# Minibinder variants against cytochrome c

The target is a bacterial cytochrome c.

Target sequence: MTMISRVGLFVILNLHAVAHAQSSGPAPDAGAGKRRAAVCFACHNANGVAVIPGVPNLAGQRSEYLESALRAYRDGQGRQNVIMNSMAKPLSDSDIVNIAAYFSVQQR

Starting binder sequence: SEIVIPVGPKLSEEMREFLNALVDELLEFLEKTPEEEKEKSAEEIAKFFRIIFRYRLPKSKEADYEKFLRELLEAVKNGEPLPKLKIVEQ

Structure prediction before any mutation:
């Protein structure tokens, strides 16, 4: 157990800790997502299980899919629906991440 | 003009808030829509509002929200300020 061994272990632990602390963008916050999604609940329900014809369920969908869908609506890229485009337009990137996190953990 | 729809205690406070937020958001979007697209967008929005209101609001309020939808479409057609809608308990 030499000084080199302790330094090497410390460097490995710091690199591992840095990797654990690295998260893509703002950390998802499902609570903030629930609060921001109030306008979504009129159509999709608070639990993400829709009952209105033509309105899809959001509950339990992968967060990456929900983020991609919301970005596509917001940016008008490949998803064209006046209602969803207008709903998504004011959403920030953190709003989209958080809303997706909220709905992804809802159970059908 | 402002149309106020009292829905009583049968509609939860939370659902009233969700519906009012939805209406406000779509009317704001429509206000910012270019004039050459506004009438088509208003027709699509009104069709969607009718579906949501039929499902979420008491049947007894159909005349009230149909009046709002009619005024909305007329205001867009005539280039007039859009009506407002407020769903309230009483």
């Amino acid at each position: 157990m030499t000084m080199i061994s302790r330094v090497g272990l410390f460097v490995i632990l710091n690199l591992h800790a840095v990797a654990h602390a690295q998260s893509s963008g703002p950390a998802p916050d499902a609570g903030a997502g629930k609060r921001r999604a109030a306008v979504c609940f009129a159509c999709h329900n608070a639990n993400g299980v829709a009952v209105i014809p033509g309105v899809p369920n959001l509950a339990g969908q992968r967060s990456e899919y929900l983020e991609s869908a919301l970005r596509a609506y917001r940016d008008g890229q490949g998803r064209q629906n006046v209602i969803m485009n207008s709903m998504a337009k004011p959403l920030s990137d953190s709003d989209i991440v958080n809303i997706a996190a909220y709905f992804s953990v809802q159970q059908r | 003009s402002e149309i106020v729809i009292p829905v009583g205690p049968k509609l939860s406070e939370e659902m009233r808030e969700f519906l009012n937020a939805l209406v406000d958001e779509l009317l704001e979007f429509l206000e910012k829509t270019p004039e050459e697209e506004k009438e088509k967008s208003a027709e699509e929005i009104a069709k969607f509002f009718r579906i949501i209101f039929r499902y979420r609001l008491p049947k007894s309020k159909e005349a009230d929200y149909e009046k709002f939808l009619r005024e909305l479409l007329e205001a867009v057609k005539n280039g007039e300020p859009l009506p407002k809608l407020k769903i309230v308990e009483q």

All structures and outcomes here are predicted by a model, and none comes from an experiment.

Trial 1. Y55I is made on the starting design, which is the first template, meaning the best design so far. Binder Tyr55, in helix 2, rests against target Val51 and Ile52. Relative to the template, predicted affinity decreases. The variant has no reliable placement on the target, so its contacts are unknown. Possibly a short, branched side chain cannot cover this target loop as the ring does. Tyr55 stays.

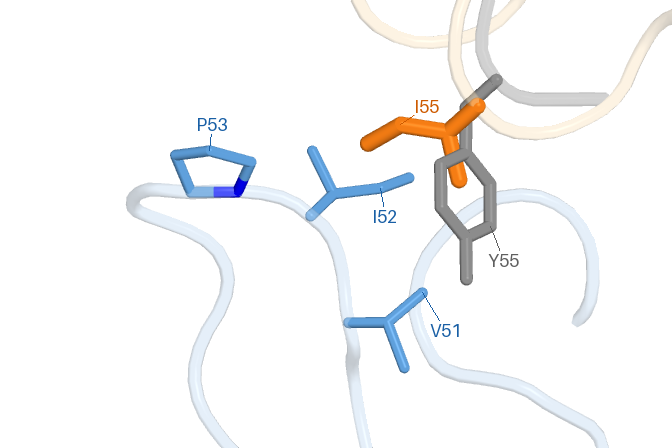
Y55I beside target Val51, Ile52 and Pro53, with the old side chain in gray, the new one in orange and target residues in blue. Here and below, any dashes link polar atoms that lie close in one sampled model; the description keeps to bonds found in a majority of the models.

Trial 2. A21V enlarges a helix 1 residue that only grazes target Val39. Swapping it in is expected to leave an about equally good binder. Val21 now sits against target Val39, but binder Glu25 loses target Met87 and binder Tyr55 loses target Val51. The gain and the losses may cancel, and the mutation is not kept.

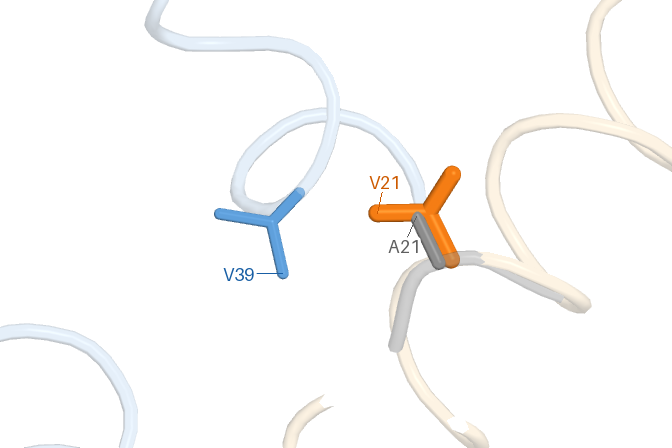
A21V next to target Val39.

Trial 3. M15F and F18M change helix 1 together. Binder Met15 brushes target Phe41 and Ala42, while binder Phe18 lies against those residues and Ala38. For this pair, computed binding is lower. No dependable complex emerges to explain the drop, and neither mutation can be blamed alone. The template is unchanged.

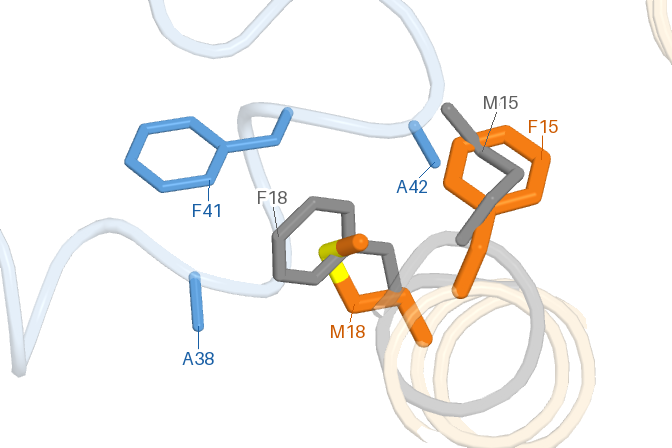
M15F and F18M with target Ala38, Phe41 and Ala42.

Trial 4. F29G removes the helix 1 ring that leans on target Ser86. Carrying it, the binder is predicted to attach about as firmly as the template. Gly29 makes no lasting contact with the target, and binder Leu22 loses target Val39. The ring seems to add little beside a small polar serine. The mutation is not carried forward.

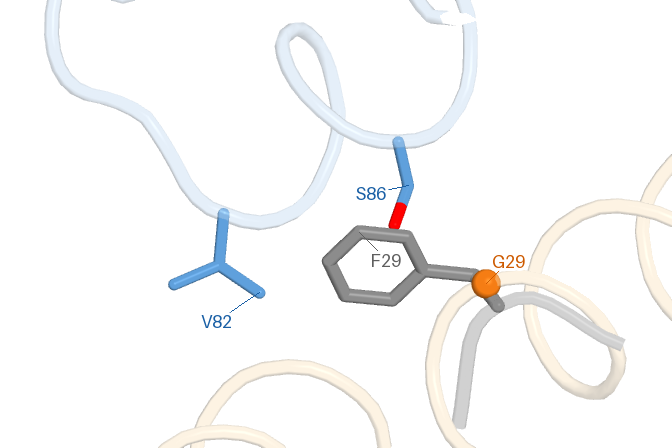
F29G near target Val82 and Ser86.

Trial 5. F29N replaces the same ring, against target Ser86, with a neutral amide. This leaves modelled binding about the same. Asn29 touches target Ser86 and hydrogen-bonds to its backbone. That bond may only repay the cost of taking the amide away from water. The template keeps Phe29.

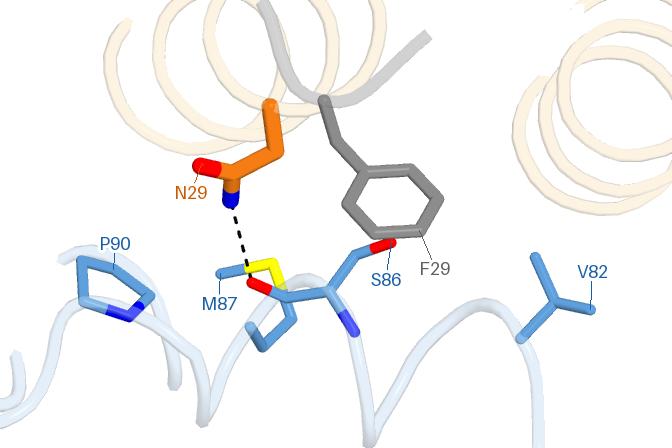
F29N with target Val82, Ser86, Met87 and Pro90.

Trial 6. R56Q alters the helix 2 arginine that hydrogen-bonds to target Asn45 and to the backbone of target Ala42. With glutamine, the binder appears in the prediction to bind far less tightly. The model settles on no clear binding position. Glutamine can donate hydrogen bonds, but it is shorter and uncharged, so it probably cannot bridge the same partners. Arg56 stays.

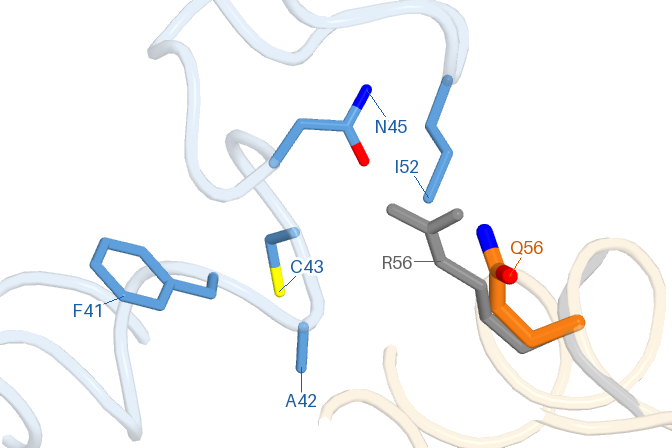
R56Q, laid onto the template's pose, with target Phe41, Ala42, Cys43 and Asn45.

Trial 7. F48Y and R56I come together in helix 2. Binder Phe48 contacts target Cys43 and Ile83, and Arg56 supplies the hydrogen bonds to target Ala42 and Asn45. Following these mutations, predicted affinity decreases, and the bound arrangement is uncertain. An isoleucine side chain cannot hydrogen-bond, which is a plausible cause, though its effect cannot be separated from that of the added tyrosine hydroxyl. Neither mutation is kept.

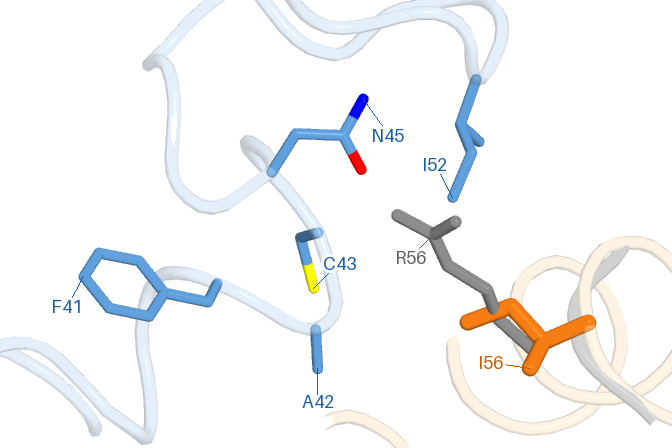
R56I, laid onto the template's pose, near target Ala42, Cys43, Asn45 and Ile52.

Trial 8. R56Y puts an aromatic ring in place of the arginine that links to target Ala42 and Asn45. The swap is expected to leave a much weaker binder. No trustworthy contacts can be read from the model. A rigid ring with a hydroxyl presumably cannot imitate arginine's flexible reach and charged tip, a reading that also fits the glutamine and isoleucine variants. The template stands.

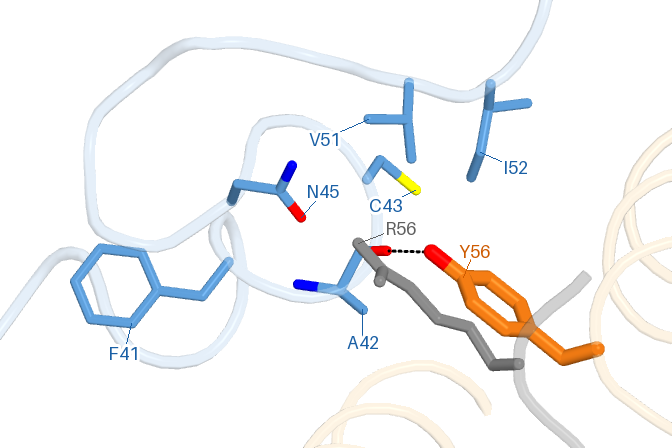
R56Y among target Ala42, Cys43, Asn45, Val51 and Ile52.

Trial 9. E44M removes the charge from a helix 2 residue that lies against target Val82. For this mutation, computed binding is lower. Methionine might seem a natural neighbor for valine, but the variant has no well-defined pose, and the contacts do not explain the result. Glu44 stays.

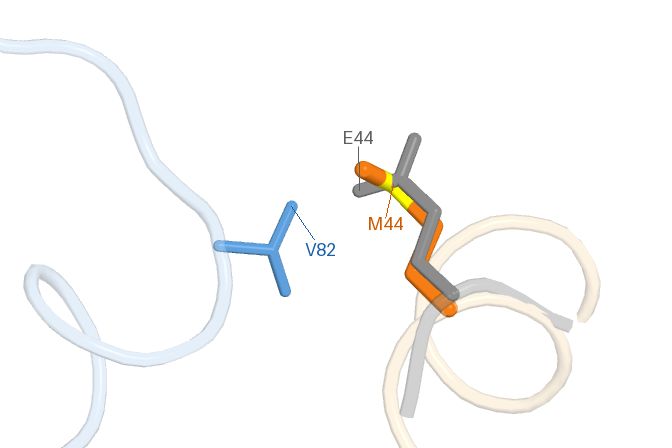
E44M beside target Val82.

Trial 10. L22Q and E44F alter helices 1 and 2, respectively. Binder Leu22 nestles among target Val39, Ala42, Cys43 and Met87, and binder Glu44 meets target Val82. Carrying both mutations, the binder is predicted to attach far less firmly. It cannot be placed with any certainty. A polar amide probably suits the nonpolar surroundings of Leu22 poorly, but trial 9 suggests that losing Glu44 may also contribute. Both are set aside.

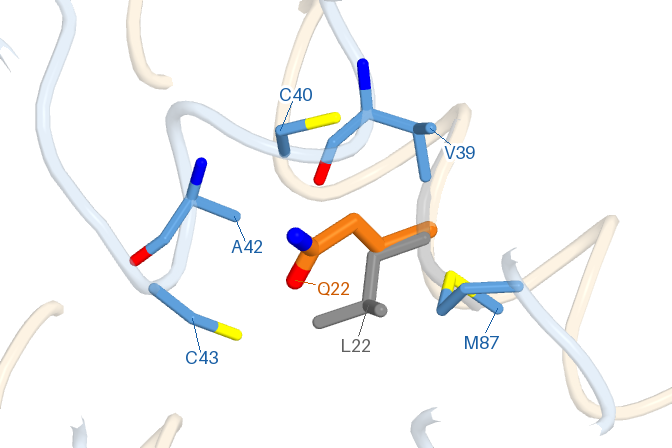
L22Q, laid onto the template's pose, with target Val39, Ala42, Cys43 and Met87.

Trial 11. I51F enlarges a helix 2 residue that makes only glancing contact with target Ile52. The mutation leaves a weaker binder in the model. The ring may crowd the target loop or neighboring binder residues, although without a reliable complex this is conjecture. The binder keeps Ile51.

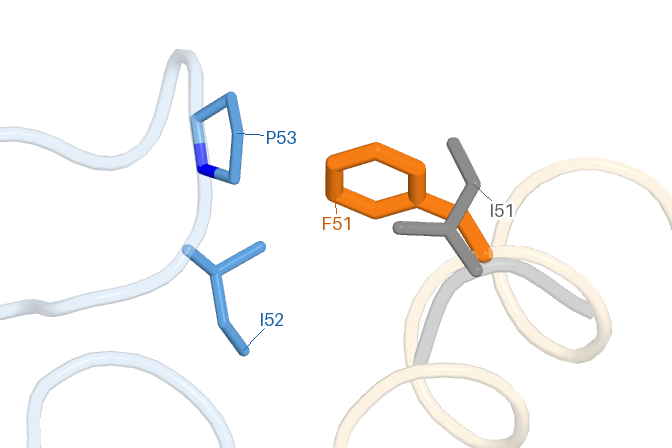
I51F near target Ile52 and Pro53.

Trial 12. F18A trims to a methyl group the helix 1 side chain that contacts target Ala38, Phe41 and Ala42. With it, the binder is predicted to bind much more tightly. Ala18 gives up target Ala38 but retains Phe41 and Ala42, and binder Glu14 now reaches target Phe41. A small side chain likely lets helix 1 settle more comfortably against this target helix. This variant becomes the template.

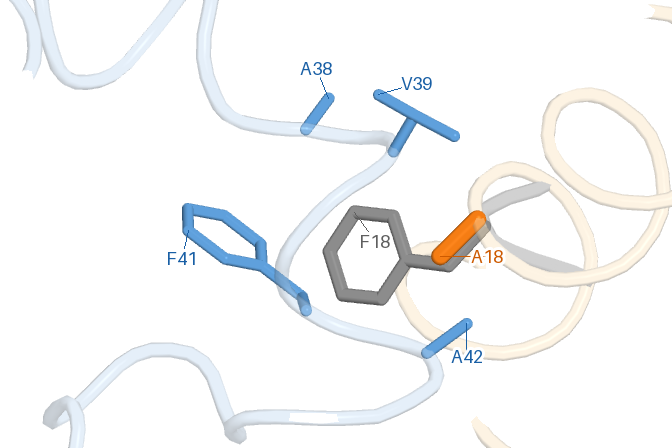
F18A with target Ala38, Val39, Phe41 and Ala42.

Trial 13. M15Y changes a helix 1 residue that, in the new template, lightly touches target Phe41, Ala42 and Asn45. Against that template, predicted affinity decreases sharply. Tyr15 lies on target Phe41 and Asn45, hydrogen-bonding to Asn45 and the Ala46 backbone. Binder Arg56 gains a hydrogen bond to the target Phe41 backbone, while binder Glu25 loses target Val39. These changes are mostly gains and do not explain the drop. A ring may be hard to accommodate here, which would also fit trial 3. Met15 stays.

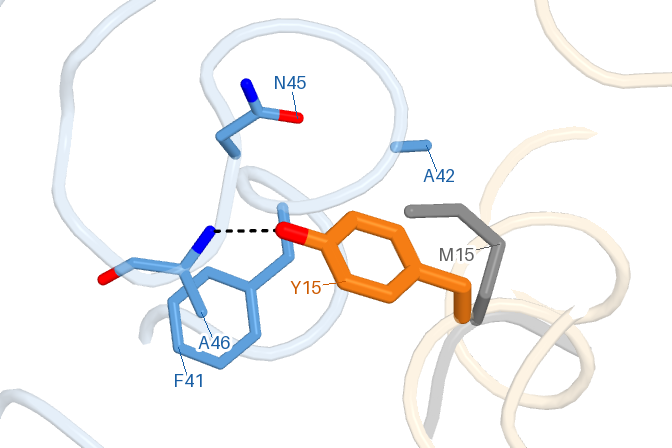
M15Y with target Phe41, Ala42, Asn45 and Ala46.

Trial 14. F29D brings a negative charge to the position where the binder's ring meets target Ser86. Swapping it in is expected to give a stronger binder. Asp29 touches target Ser86 and Lys89, forming a hydrogen bond with the serine and a salt bridge with the lysine. Elsewhere, binder Met15 gains target Ala42 and binder Ile45 loses target Val82. Charge pairing is the likely benefit, since glycine and asparagine make little difference here, albeit on the earlier template. F29D joins F18A in the template.

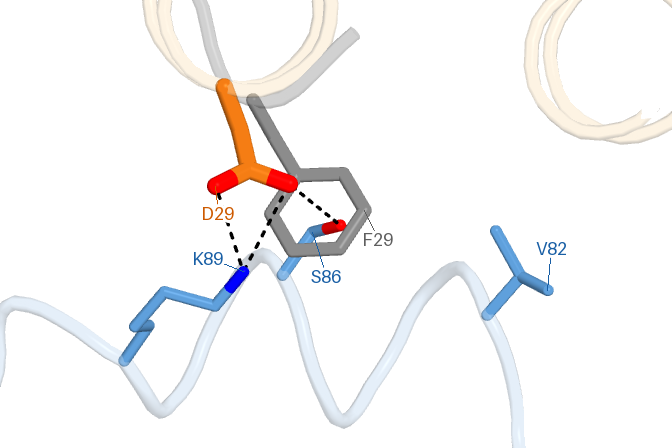
F29D beside target Val82, Ser86 and Lys89.

Trial 15. L26V and F48A shrink side chains in helices 1 and 2. Binder Leu26 contacts target Ile83 and Met87, and binder Phe48 contacts target Cys43 and Ile83. For the pair, computed binding is higher. Val26 and Ala48 each retain only target Ile83. Binder Phe49 now reaches that residue too, and binder Ile45 regains target Val82, while binder Glu25 loses target Val39. Less bulk may let this target helix seat better between the binder helices, but neither mutation can be credited alone. Both enter the template.

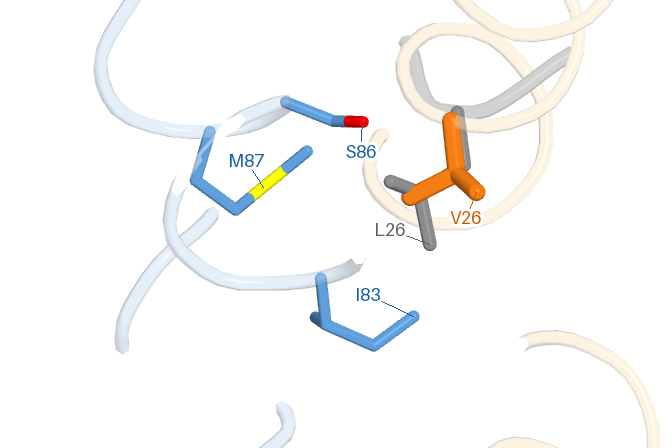
L26V with target Ile83, Ser86 and Met87.

Trial 16. E25M replaces a helix 1 glutamate that skims target Val39, Met87 and Pro90. Carrying it, the binder is predicted to attach with about equal firmness. Met25 makes fuller contact with all of these, and binder Arg56 meets target Ile52, but binder Ala18 loses target Phe41. The added nonpolar contact may be offset by that shift further along the helix. The template keeps Glu25.

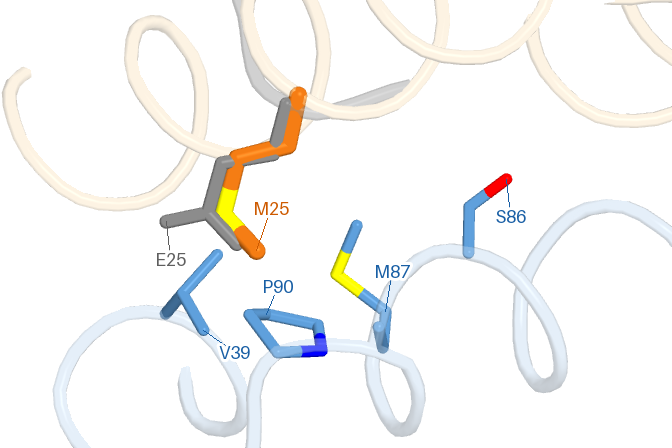
E25M among target Val39, Ser86, Met87 and Pro90.

Trial 17. L19R puts a long, charged side chain in helix 1, where leucine rests on target Ala42. The mutation leaves a weaker binder in the prediction. Arg19 still touches target Ala42, binder Met15 moves from target Ala42 to Phe41, and binder Arg56 picks up target Ile52. The new charge finds no evident partner on the target and may be costly in this nonpolar spot. Leu19 stays.

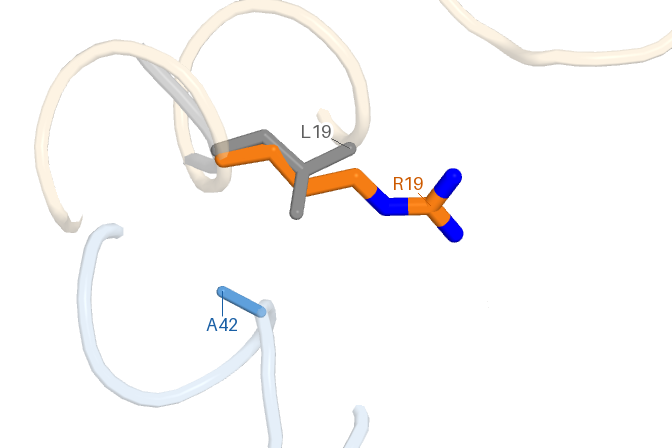
L19R beside target Ala42.

The best design overall is the template from trial 15, carrying F18A, L26V, F29D and F48A. It is predicted to bind far better than the starting design, and its interface is modelled with confidence.

Final binder sequence: SEIVIPVGPKLSEEMREALNALVDEVLEDLEKTPEEEKEKSAEEIAKAFRIIFRYRLPKSKEADYEKFLRELLEAVKNGEPLPKLKIVEQ

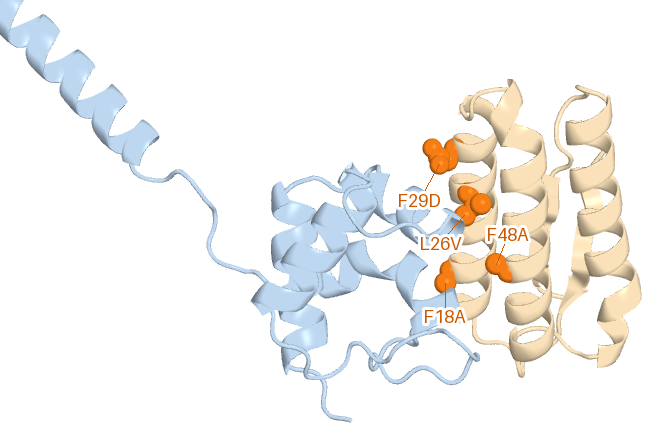
The whole final complex, with the target in pale blue, the binder in pale orange and the side chains that differ from the start as orange spheres.

For this target, the predictions favor a compact nonpolar face with specific polar anchors. In binder helix 1, Glu14, Met15, Ala18, Leu19 and Ala21 cover target Val39, Phe41 and Ala42, while binder Leu22 spans target Ala42 and Met87. Position 18 does best small. Position 29 favors aspartate, which pairs with target Ser86 and Lys89.

Around target Val82 and Ile83, the predictions favor the smaller binder residues Val26 and Ala48, tested only together, alongside Ile45 and Phe49. Further along helix 2, binder Ile52 meets target Cys43 and Ile52, and binder Tyr55, preferred over isoleucine, covers target Ile52 and Pro53. Position 56 favors arginine, hydrogen-bonded to target Asn45 and the Ala42 backbone.

The predictions argue against replacing binder Arg56, placing aromatic rings at 15, 18 or 51, and introducing arginine at 19 or methionine at 44. Less certainly, they disfavor a polar residue at 22. Extra nonpolar contact at binder positions 21 and 25 brings no clear predicted gain.